Side-chain changes in a minibinder against a bacterial DUF3795 domain-containing protein

The binder covered a largely helical surface of the target, a bacterial DUF3795 domain-containing protein, where aromatic and aliphatic side chains lay alongside several lysines and a proline-bearing loop. All structures and all shifts in binding described here came from computation, not from measurement.

Target sequence: MDYIRMTAPCGLPCFACYLYLANEDPDMRALVSKELGIPPEKAVCKGCRDEGGKCSHLPMNCRVYPCADRRGISFCCDCPEFPCDFLQPYADNAKLWHNTKVFNLCLIKKMGLEHWAKTKAERVLRAYSCEKWRL

Starting binder sequence: MSPEEKMRELKEFLRRLEKTRTVEEVFELMLEVRERYGEEFPDEFEAFIDLYEKVKKMEPPRGFRILSNVFRVQIMHPGA

Structure prediction before any mutation:
């Protein structure tokens, strides 16, 4: 797996993302379509870097990707403004998995990308999405 | 400690987090969790100390929101 390509500049693990998996999993695609309130044909993603921040599942274009691209950085943890308001969970009105951005970027910086991707990324995404933690 | 008991403790930390109001109070909770579970999360707590040094310099509401969110994700991810 090319983890640089398959991890968003904002720290979301595209390689484990439900929208990426939805390309090859019709049941996942239907679930994501229902959860996001979008047509199934839009409930997929090839990854933030492949889509240039213009993903079909988004109601508007991502602001993080073009910022990171313009600054010439691969990840927002390498930005002098880290952690910025574009990464805030409530600022992008994100549900569950979007709340892991700053957490992931801190670990990418500390552990390195490959180590984080292999040992933490999916477990964090899955745990944060789990209903049992909702109070 | 049983998994059920650990889950109950971690949920209590989530309740305590909801009562915090400052970056310093959140960091105090992070230190308590490190004391109890730090062998499970060595990289996370080192990274969070670095983050704390950045956010304590921010406008207090902004730094607080960032750190409390990161700690919430950590508590909801108790072992990997």
């Amino acid at each position: 797996m090319d983890y640089i390509r398959m991890t968003a500049p904002c720290g979301l693990p595209c390689f484990a993302c439900y929208l990426y998996l939805a390309n090859e999993d019709p049941d996942m695609r239907a679930l994501v379509s229902k959860e996001l309130g979008i047509p199934p044909e839009k409930a997929v993603c090839k990854g933030c870097r492949d889509e240039g921040g213009k993903c079909s599942h988004l109601p508007m274009n991502c602001r993080v990707y073009p910022c990171a691209d313009r600054r010439g950085i691969s990840f927002c943890c390498d930005c002098p403004e880290f952690p910025c308001d574009f990464l805030q969970p409530y600022a992008d009105n994100a549900k569950l998995w979007h709340n892991t951005k700053v957490f992931n970027l801190c670990l990418i910086k500390k552990m390195g990308l490959e180590h984080w991707a292999k040992t933490k990324a999916e477990r964090v995404l899955r745990a944060y999405s789990c209903e049992k933690w909702r109070l | 400690m049983s998994p059920e008991e650990k889950m109950r403790e971690l949920k209590e930390f989530l309740r305590r987090l909801e009562k915090t109001r400052t970056v310093e109070e959140v960091f105090e909770l992070m230190l308590e969790v490190r004391e109890r579970y730090g062998e499970e999360f060595p990289d996370e707590f080192e990274a969070f100390i670095d983050l704390y040094e950045k956010v304590k310099k921010m406008e207090p509401p902004r730094g607080f929101r960032i750190l409390s969110n990161v700690f919430r994700v950590q508590i909801m991810h108790p072992g990997a």

The 80-residue binder initially set helix 1 against target Trp133, helix 3 against target Cys106, Leu107 and Lys110, and helix 4 across target Pro89, Val102, Phe103 and Tyr128. Every change was made in the binder, and each variant was compared with its parent, the best design up to that point.

1. Changing Lys54 to Arg and Met58 to Leu improved predicted binding. Lys54 had only grazed target Phe82 and Pro83, whereas arginine lay against both and hydrogen-bonded to the Phe82 backbone, despite the nearby positive charge of target Lys109. Leu58 largely gave up methionine's contact with target Pro83. Arginine thus seemed the likelier contributor, although neither change was tested alone. Both were carried forward.

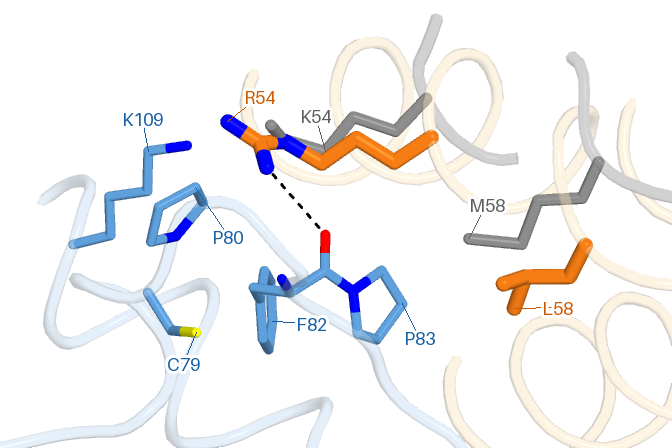
Lys54 to Arg and Met58 to Leu, with old side chains gray, new ones orange, and target residues including Phe82, Pro83 and Lys109 blue. Only one of the repeated predictions is pictured each time, with dashes for its possible hydrogen bonds; a bond that most other predictions lack is treated as absent in the text.

2. With Asp43 to Ala, Arg54 to Trp, Val73 to Pro and Gly79 to Ala, predicted affinity was far lower. The binder could not be placed reliably. In the parent, Val73 had rested on target Thr100, Phe103 and Tyr128, and proline, lacking an amide hydrogen, may have distorted helix 4 there.

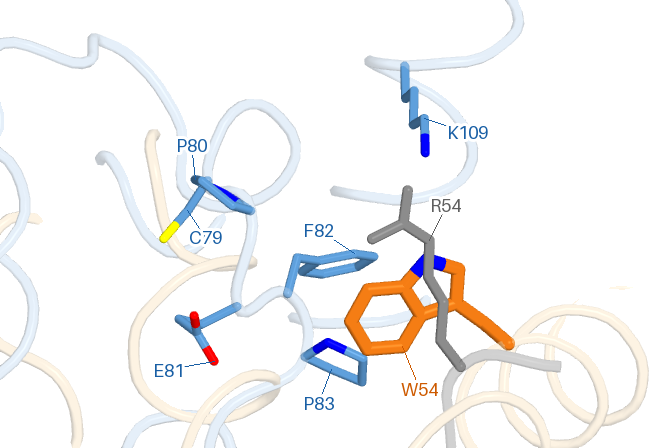
Arg54 to Trp, overlaid on the parent's pose near target Phe82, Pro83 and Lys109.

3. Lys11 to Glu, Glu44 to Leu, Phe48 to Tyr and Asp50 to Gly were predicted to destabilize the complex greatly. Position 11 lost its hold on target Lys132, Trp133 and Leu135. Position 44 traded target Leu107 and a salt bridge to Lys120 for Phe103, which binder Tyr48 scarcely reached. The whole binder shifted, obscuring each change's share.

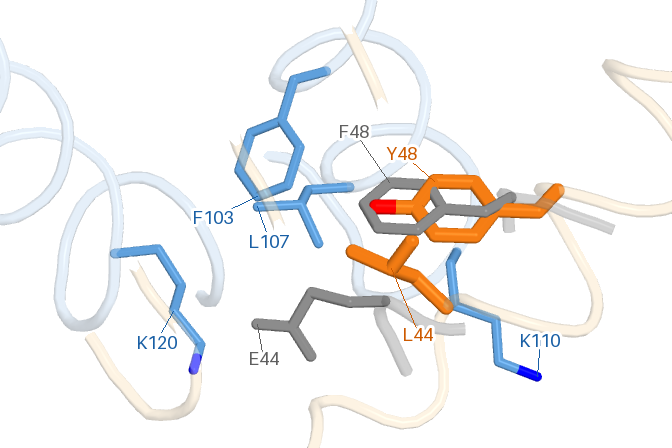
Glu44 to Leu and Phe48 to Tyr, with target Phe103, Leu107 and Lys120.

4. Lys11 to Ile and Glu46 to Tyr were expected to reduce affinity. Ile11 still met target Trp133 and Leu135 but could not hydrogen-bond to the Lys132 backbone, while Tyr46 touched target Lys110 without the former salt bridge. Packing alone apparently failed to replace one or both polar interactions.

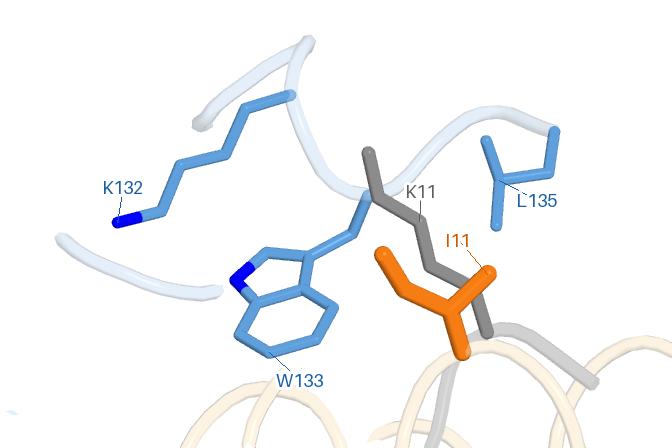
Lys11 to Ile, with target Lys132, Trp133 and Leu135.

5. The variant combining Arg15 to Lys, Ala47 to Arg, Ile66 to Gln and Asn69 to Asp had sharply reduced predicted binding. No trustworthy model of the complex emerged. Possibly Arg47 was repelled by target Lys110, or polar Gln66 suited target Pro83 and Val102 less well than isoleucine had.

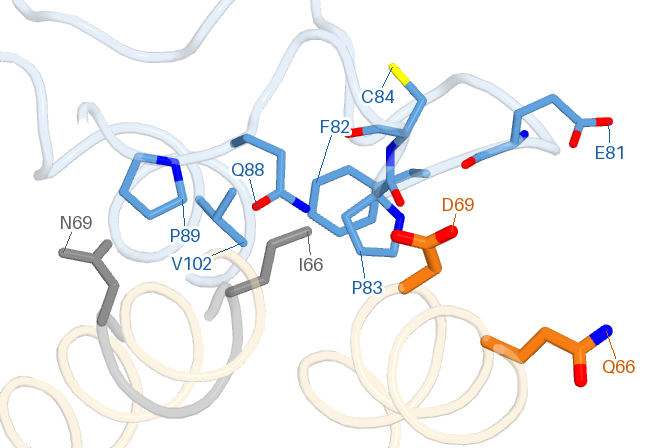
Asn69 to Asp and Ile66 to Gln, overlaid on the parent's pose near target Pro83, Pro89 and Val102.

6. Lys11 to Leu, Leu14 to Trp, Ala47 to Gln and Leu51 to Phe gave a variant far inferior by the score. Most packing survived, and Phe51 additionally reached target Phe82, but the hydrogen bond to target Lys132 disappeared and binder Ile66 left target Gln88. Larger residues at positions 47 and 51 may have crowded the surface around target Cys106.

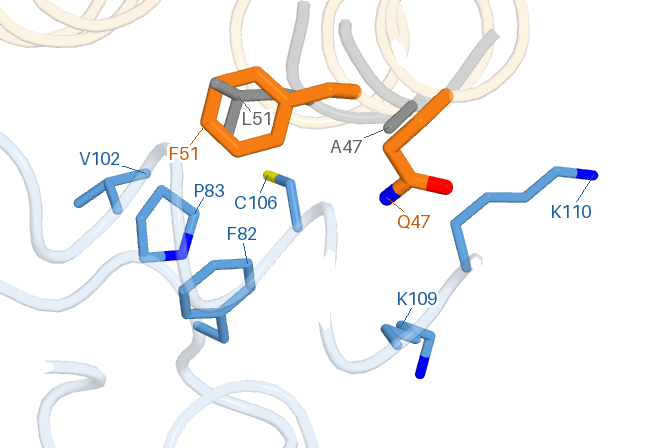
Leu51 to Phe and Ala47 to Gln, with target Phe82, Val102, Cys106 and Lys110.

7. After Glu18 to Trp, Phe48 to Met, Ile66 to Phe and Ile75 to Ala, predicted binding was essentially unchanged. Phe66 kept isoleucine's partners and added target Cys84 and Leu87, while Met48 lost target Phe103. Neither Trp18 nor Ala75 made lasting contact. Gains and losses may have cancelled, and the parent was retained.

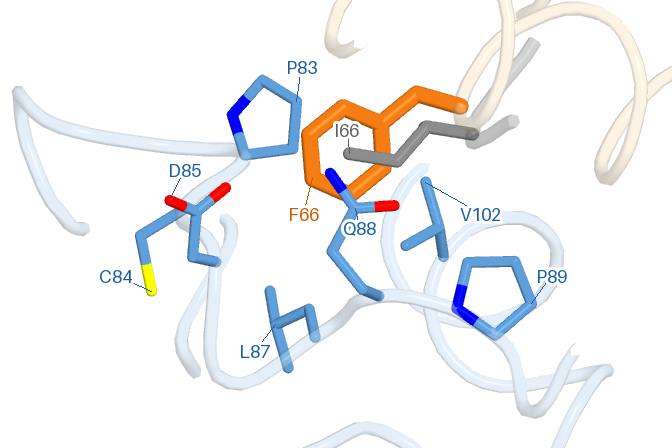
Ile66 to Phe, with target Pro83, Cys84, Leu87, Gln88 and Val102.

8. For Lys11 to Met with Glu18 to Arg, predicted affinity was lower. Methionine kept target Trp133 but lost Leu135 and the hydrogen bond to Lys132, and binder Arg18 merely brushed target Leu135. This suggested that lysine was useful both for its aliphatic stem and for its terminal amine.

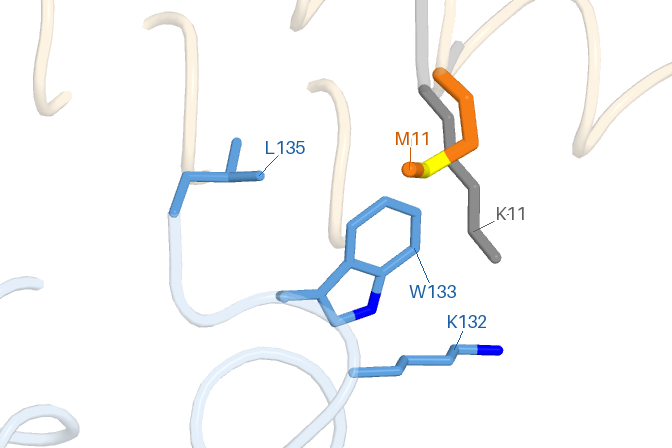
Lys11 to Met, with target Lys132, Trp133 and Leu135.

9. Together, Lys57 to Arg, Gln74 to Leu, Met76 to Ile and His77 to Phe were predicted to stabilize the complex. Leu74 settled on target Phe103, which glutamine had hardly reached. Ile76 added target Ala127 while losing a backbone hydrogen bond to Trp133. Phe77 kept target Arg123 and Val124 and added Lys120, and binder Arg57 grazed target Phe82. Better nonpolar coverage by helix 4 was a plausible cause, though no single change could be credited. All four entered the new parent.

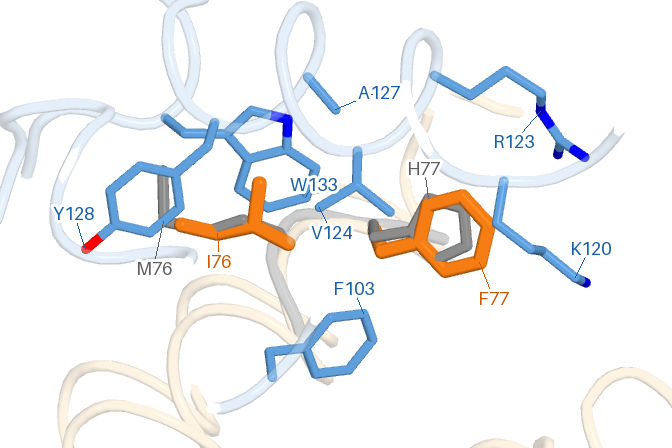
His77 to Phe and Met76 to Ile, with target Lys120, Val124, Ala127 and Trp133.

10. Glu18 to Phe, Glu44 to Arg, Leu51 to Ala and Asn69 to Tyr left predicted binding about the same. The salt bridge to target Lys120 vanished, as did most packing at position 51. Tyr69 lost the hydrogen bond to target Asn99 but reached Ala94, and binder Phe18 lay on target Leu135, perhaps compensating. These changes were not kept.

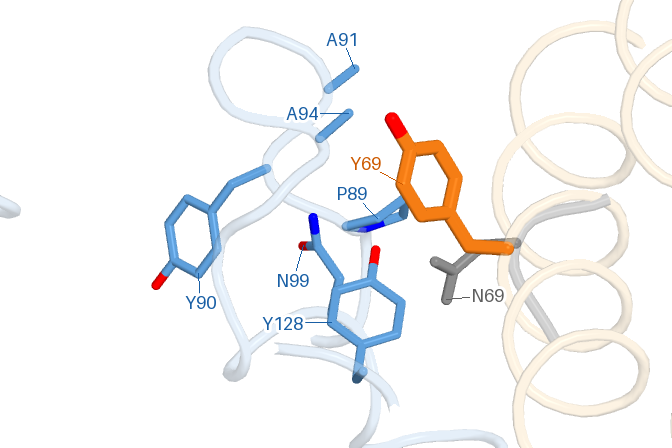
Asn69 to Tyr, with target Pro89, Ala94 and Asn99.

11. Pairing Leu14 to Phe with Ala47 to Glu was expected to reduce affinity. Glu47 gained a salt bridge to target Lys109, but Phe14 lost target Trp133, and binder Lys11 let go of both that tryptophan and the target Lys132 backbone. Disturbance of helix 1 may have outweighed the added charge pairing.

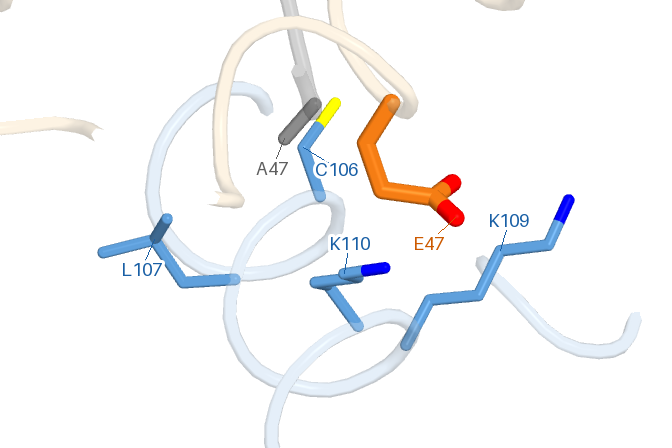
Ala47 to Glu, with target Cys106, Lys109 and Lys110.

12. Asp43 to Ile, Leu51 to Pro, Ile66 to Arg and Leu74 to Tyr lowered predicted affinity greatly. The binder's placement was uncertain, so new contacts could not be assigned. Proline may have disrupted helix 3, and Arg66 would have brought charge to where isoleucine had met target Pro83 and Val102.

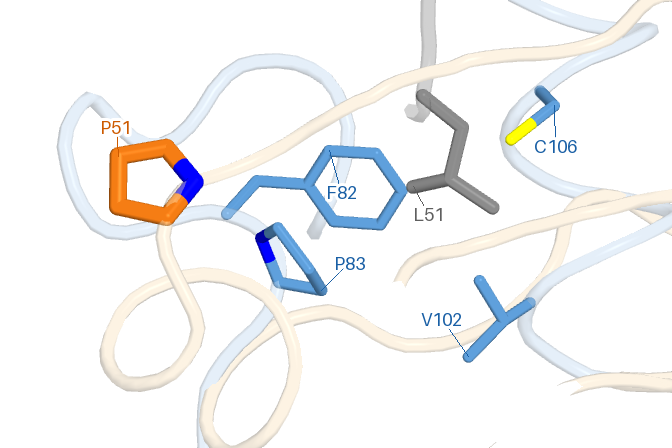
Leu51 to Pro, overlaid on the parent's pose near target Pro83, Val102 and Cys106.

13. The variant with Arg57 to Gln and Leu74 to Ile was inferior by the score. Ile74 still contacted target Phe103, and Gln57 lost only a marginal contact with target Phe82. Elsewhere, binder Ala47 and Arg54 parted from target Lys110 and Pro83, respectively. The contacts at the changed positions did not clearly explain the result.

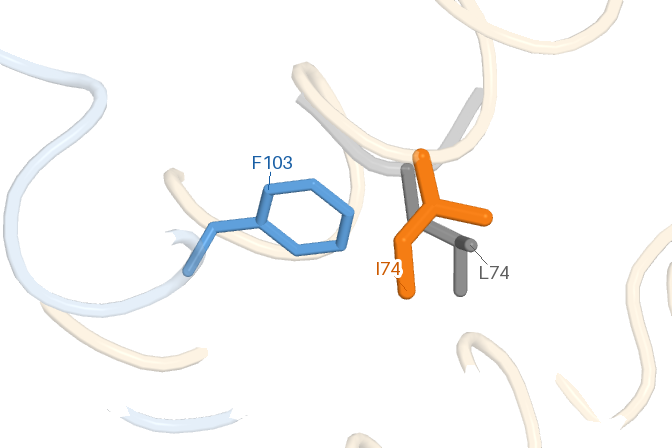
Leu74 to Ile, with target Phe103.

14. Arg65 to Glu and Asn69 to Gln reduced predicted binding. The longer Gln69 stayed against target Pro89 and Asn99 but lost the hydrogen bond to the latter's backbone, without the extra contact that tyrosine had supplied. Position 65 remained peripheral, while binder Arg62 lost its backbone hydrogen bond to target Gln88. Either loss could have contributed.

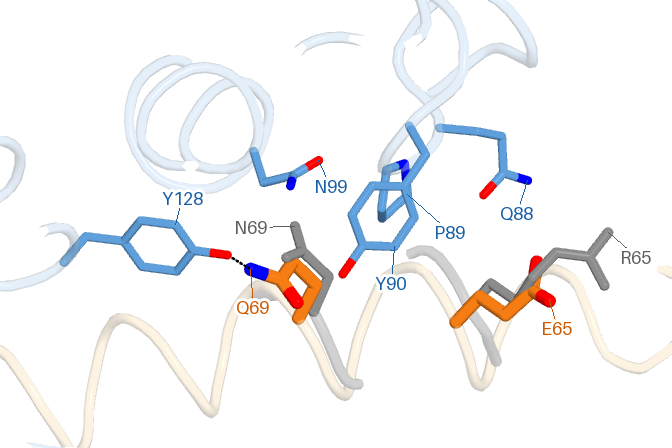
Asn69 to Gln and Arg65 to Glu, with target Gln88, Pro89 and Asn99.

15. Leu51 to Tyr, Asn69 to His, Leu74 to Lys and Ile76 to Val were predicted to destabilize the complex severely. No dependable binding geometry was found. The two leucines had covered nonpolar target residues, including Val102 and Phe103, which probably suited a bulky phenol and a charged amine poorly.

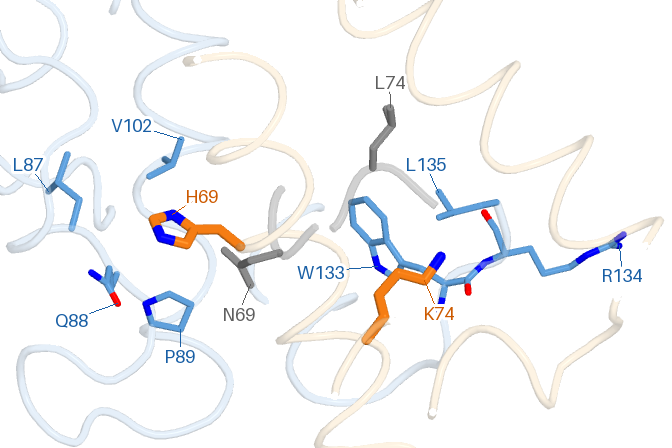
Asn69 to His and Leu74 to Lys, overlaid on the parent's pose with target Pro89, Val102 and Trp133.

16. With Glu44 to Gln, Leu51 to Met, Arg62 to Phe and Ile76 to Val, predicted affinity was much lower. Met51 and Val76 kept their predecessors' partners, but Gln44 and Phe62 forfeited salt bridges to target Lys120 and Asp85, respectively, and binder Val70 left target Phe103. Since variant 10 had tolerated losing the first bridge, the second or the lost packing seemed more likely to matter.

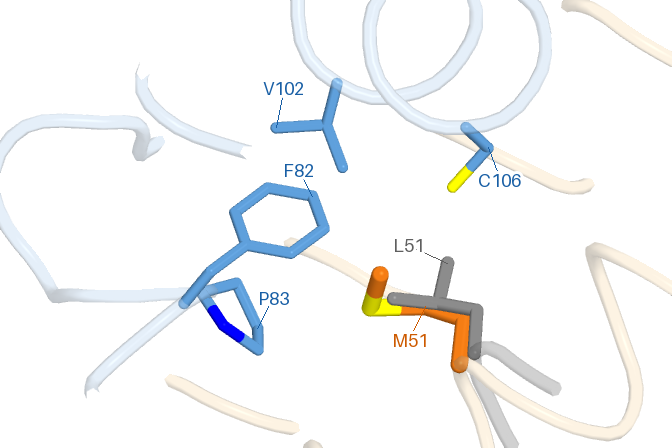
Leu51 to Met, with target Phe82, Pro83, Val102 and Cys106.

The best design overall was variant 9, which had a confidently modelled interface and higher predicted affinity than the starting binder. It carried Lys54 to Arg, Lys57 to Arg, Met58 to Leu, Gln74 to Leu, Met76 to Ile and His77 to Phe.

Final binder sequence: MSPEEKMRELKEFLRRLEKTRTVEEVFELMLEVRERYGEEFPDEFEAFIDLYERVKRLEPPRGFRILSNVFRVLIIFPGA

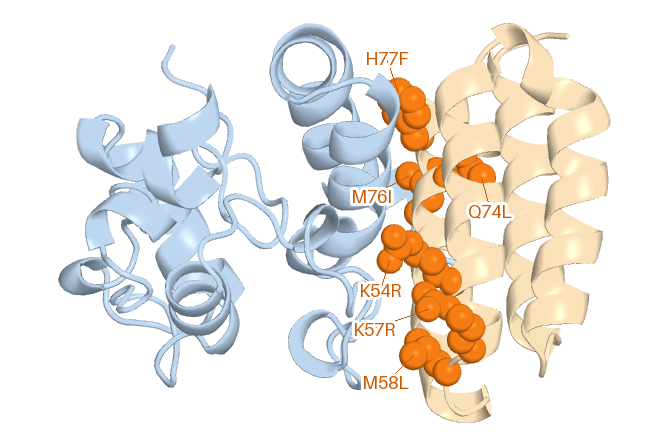
The final complex, with the target pale blue, the binder pale orange, and side chains that differ from the start as orange spheres.

The predictions favored a nonpolar face on binder helix 4, with Ile66, Val70, Val73, Leu74, Ile76 and Phe77 covering a target surface that included Val102, Phe103, Val124 and Tyr128. On helix 1 they favored Met7, Leu10 and Leu14 around target Trp133, and a lysine at position 11 that both packed and bonded to the target backbone. Around these patches, binder Arg54 and Asn69 supplied further hydrogen bonds to the target backbone, while binder Glu46 and Arg62 complemented the charges of target Lys110 and Asp85. Facing target Cys106, the favored binder residues were a small alanine at position 47 and leucine at 51, although alanine there was tolerated in one combination, as were aromatic rings at 66 and 69.

Because changes always came in groups, the features to avoid remained inferences. The predictions disfavored variants that replaced Lys11, enlarged Ala47, put an aromatic residue or methionine at position 51, removed the charge at 46 or 62, placed polar or charged side chains at 66 or 74, or introduced proline within an interface helix.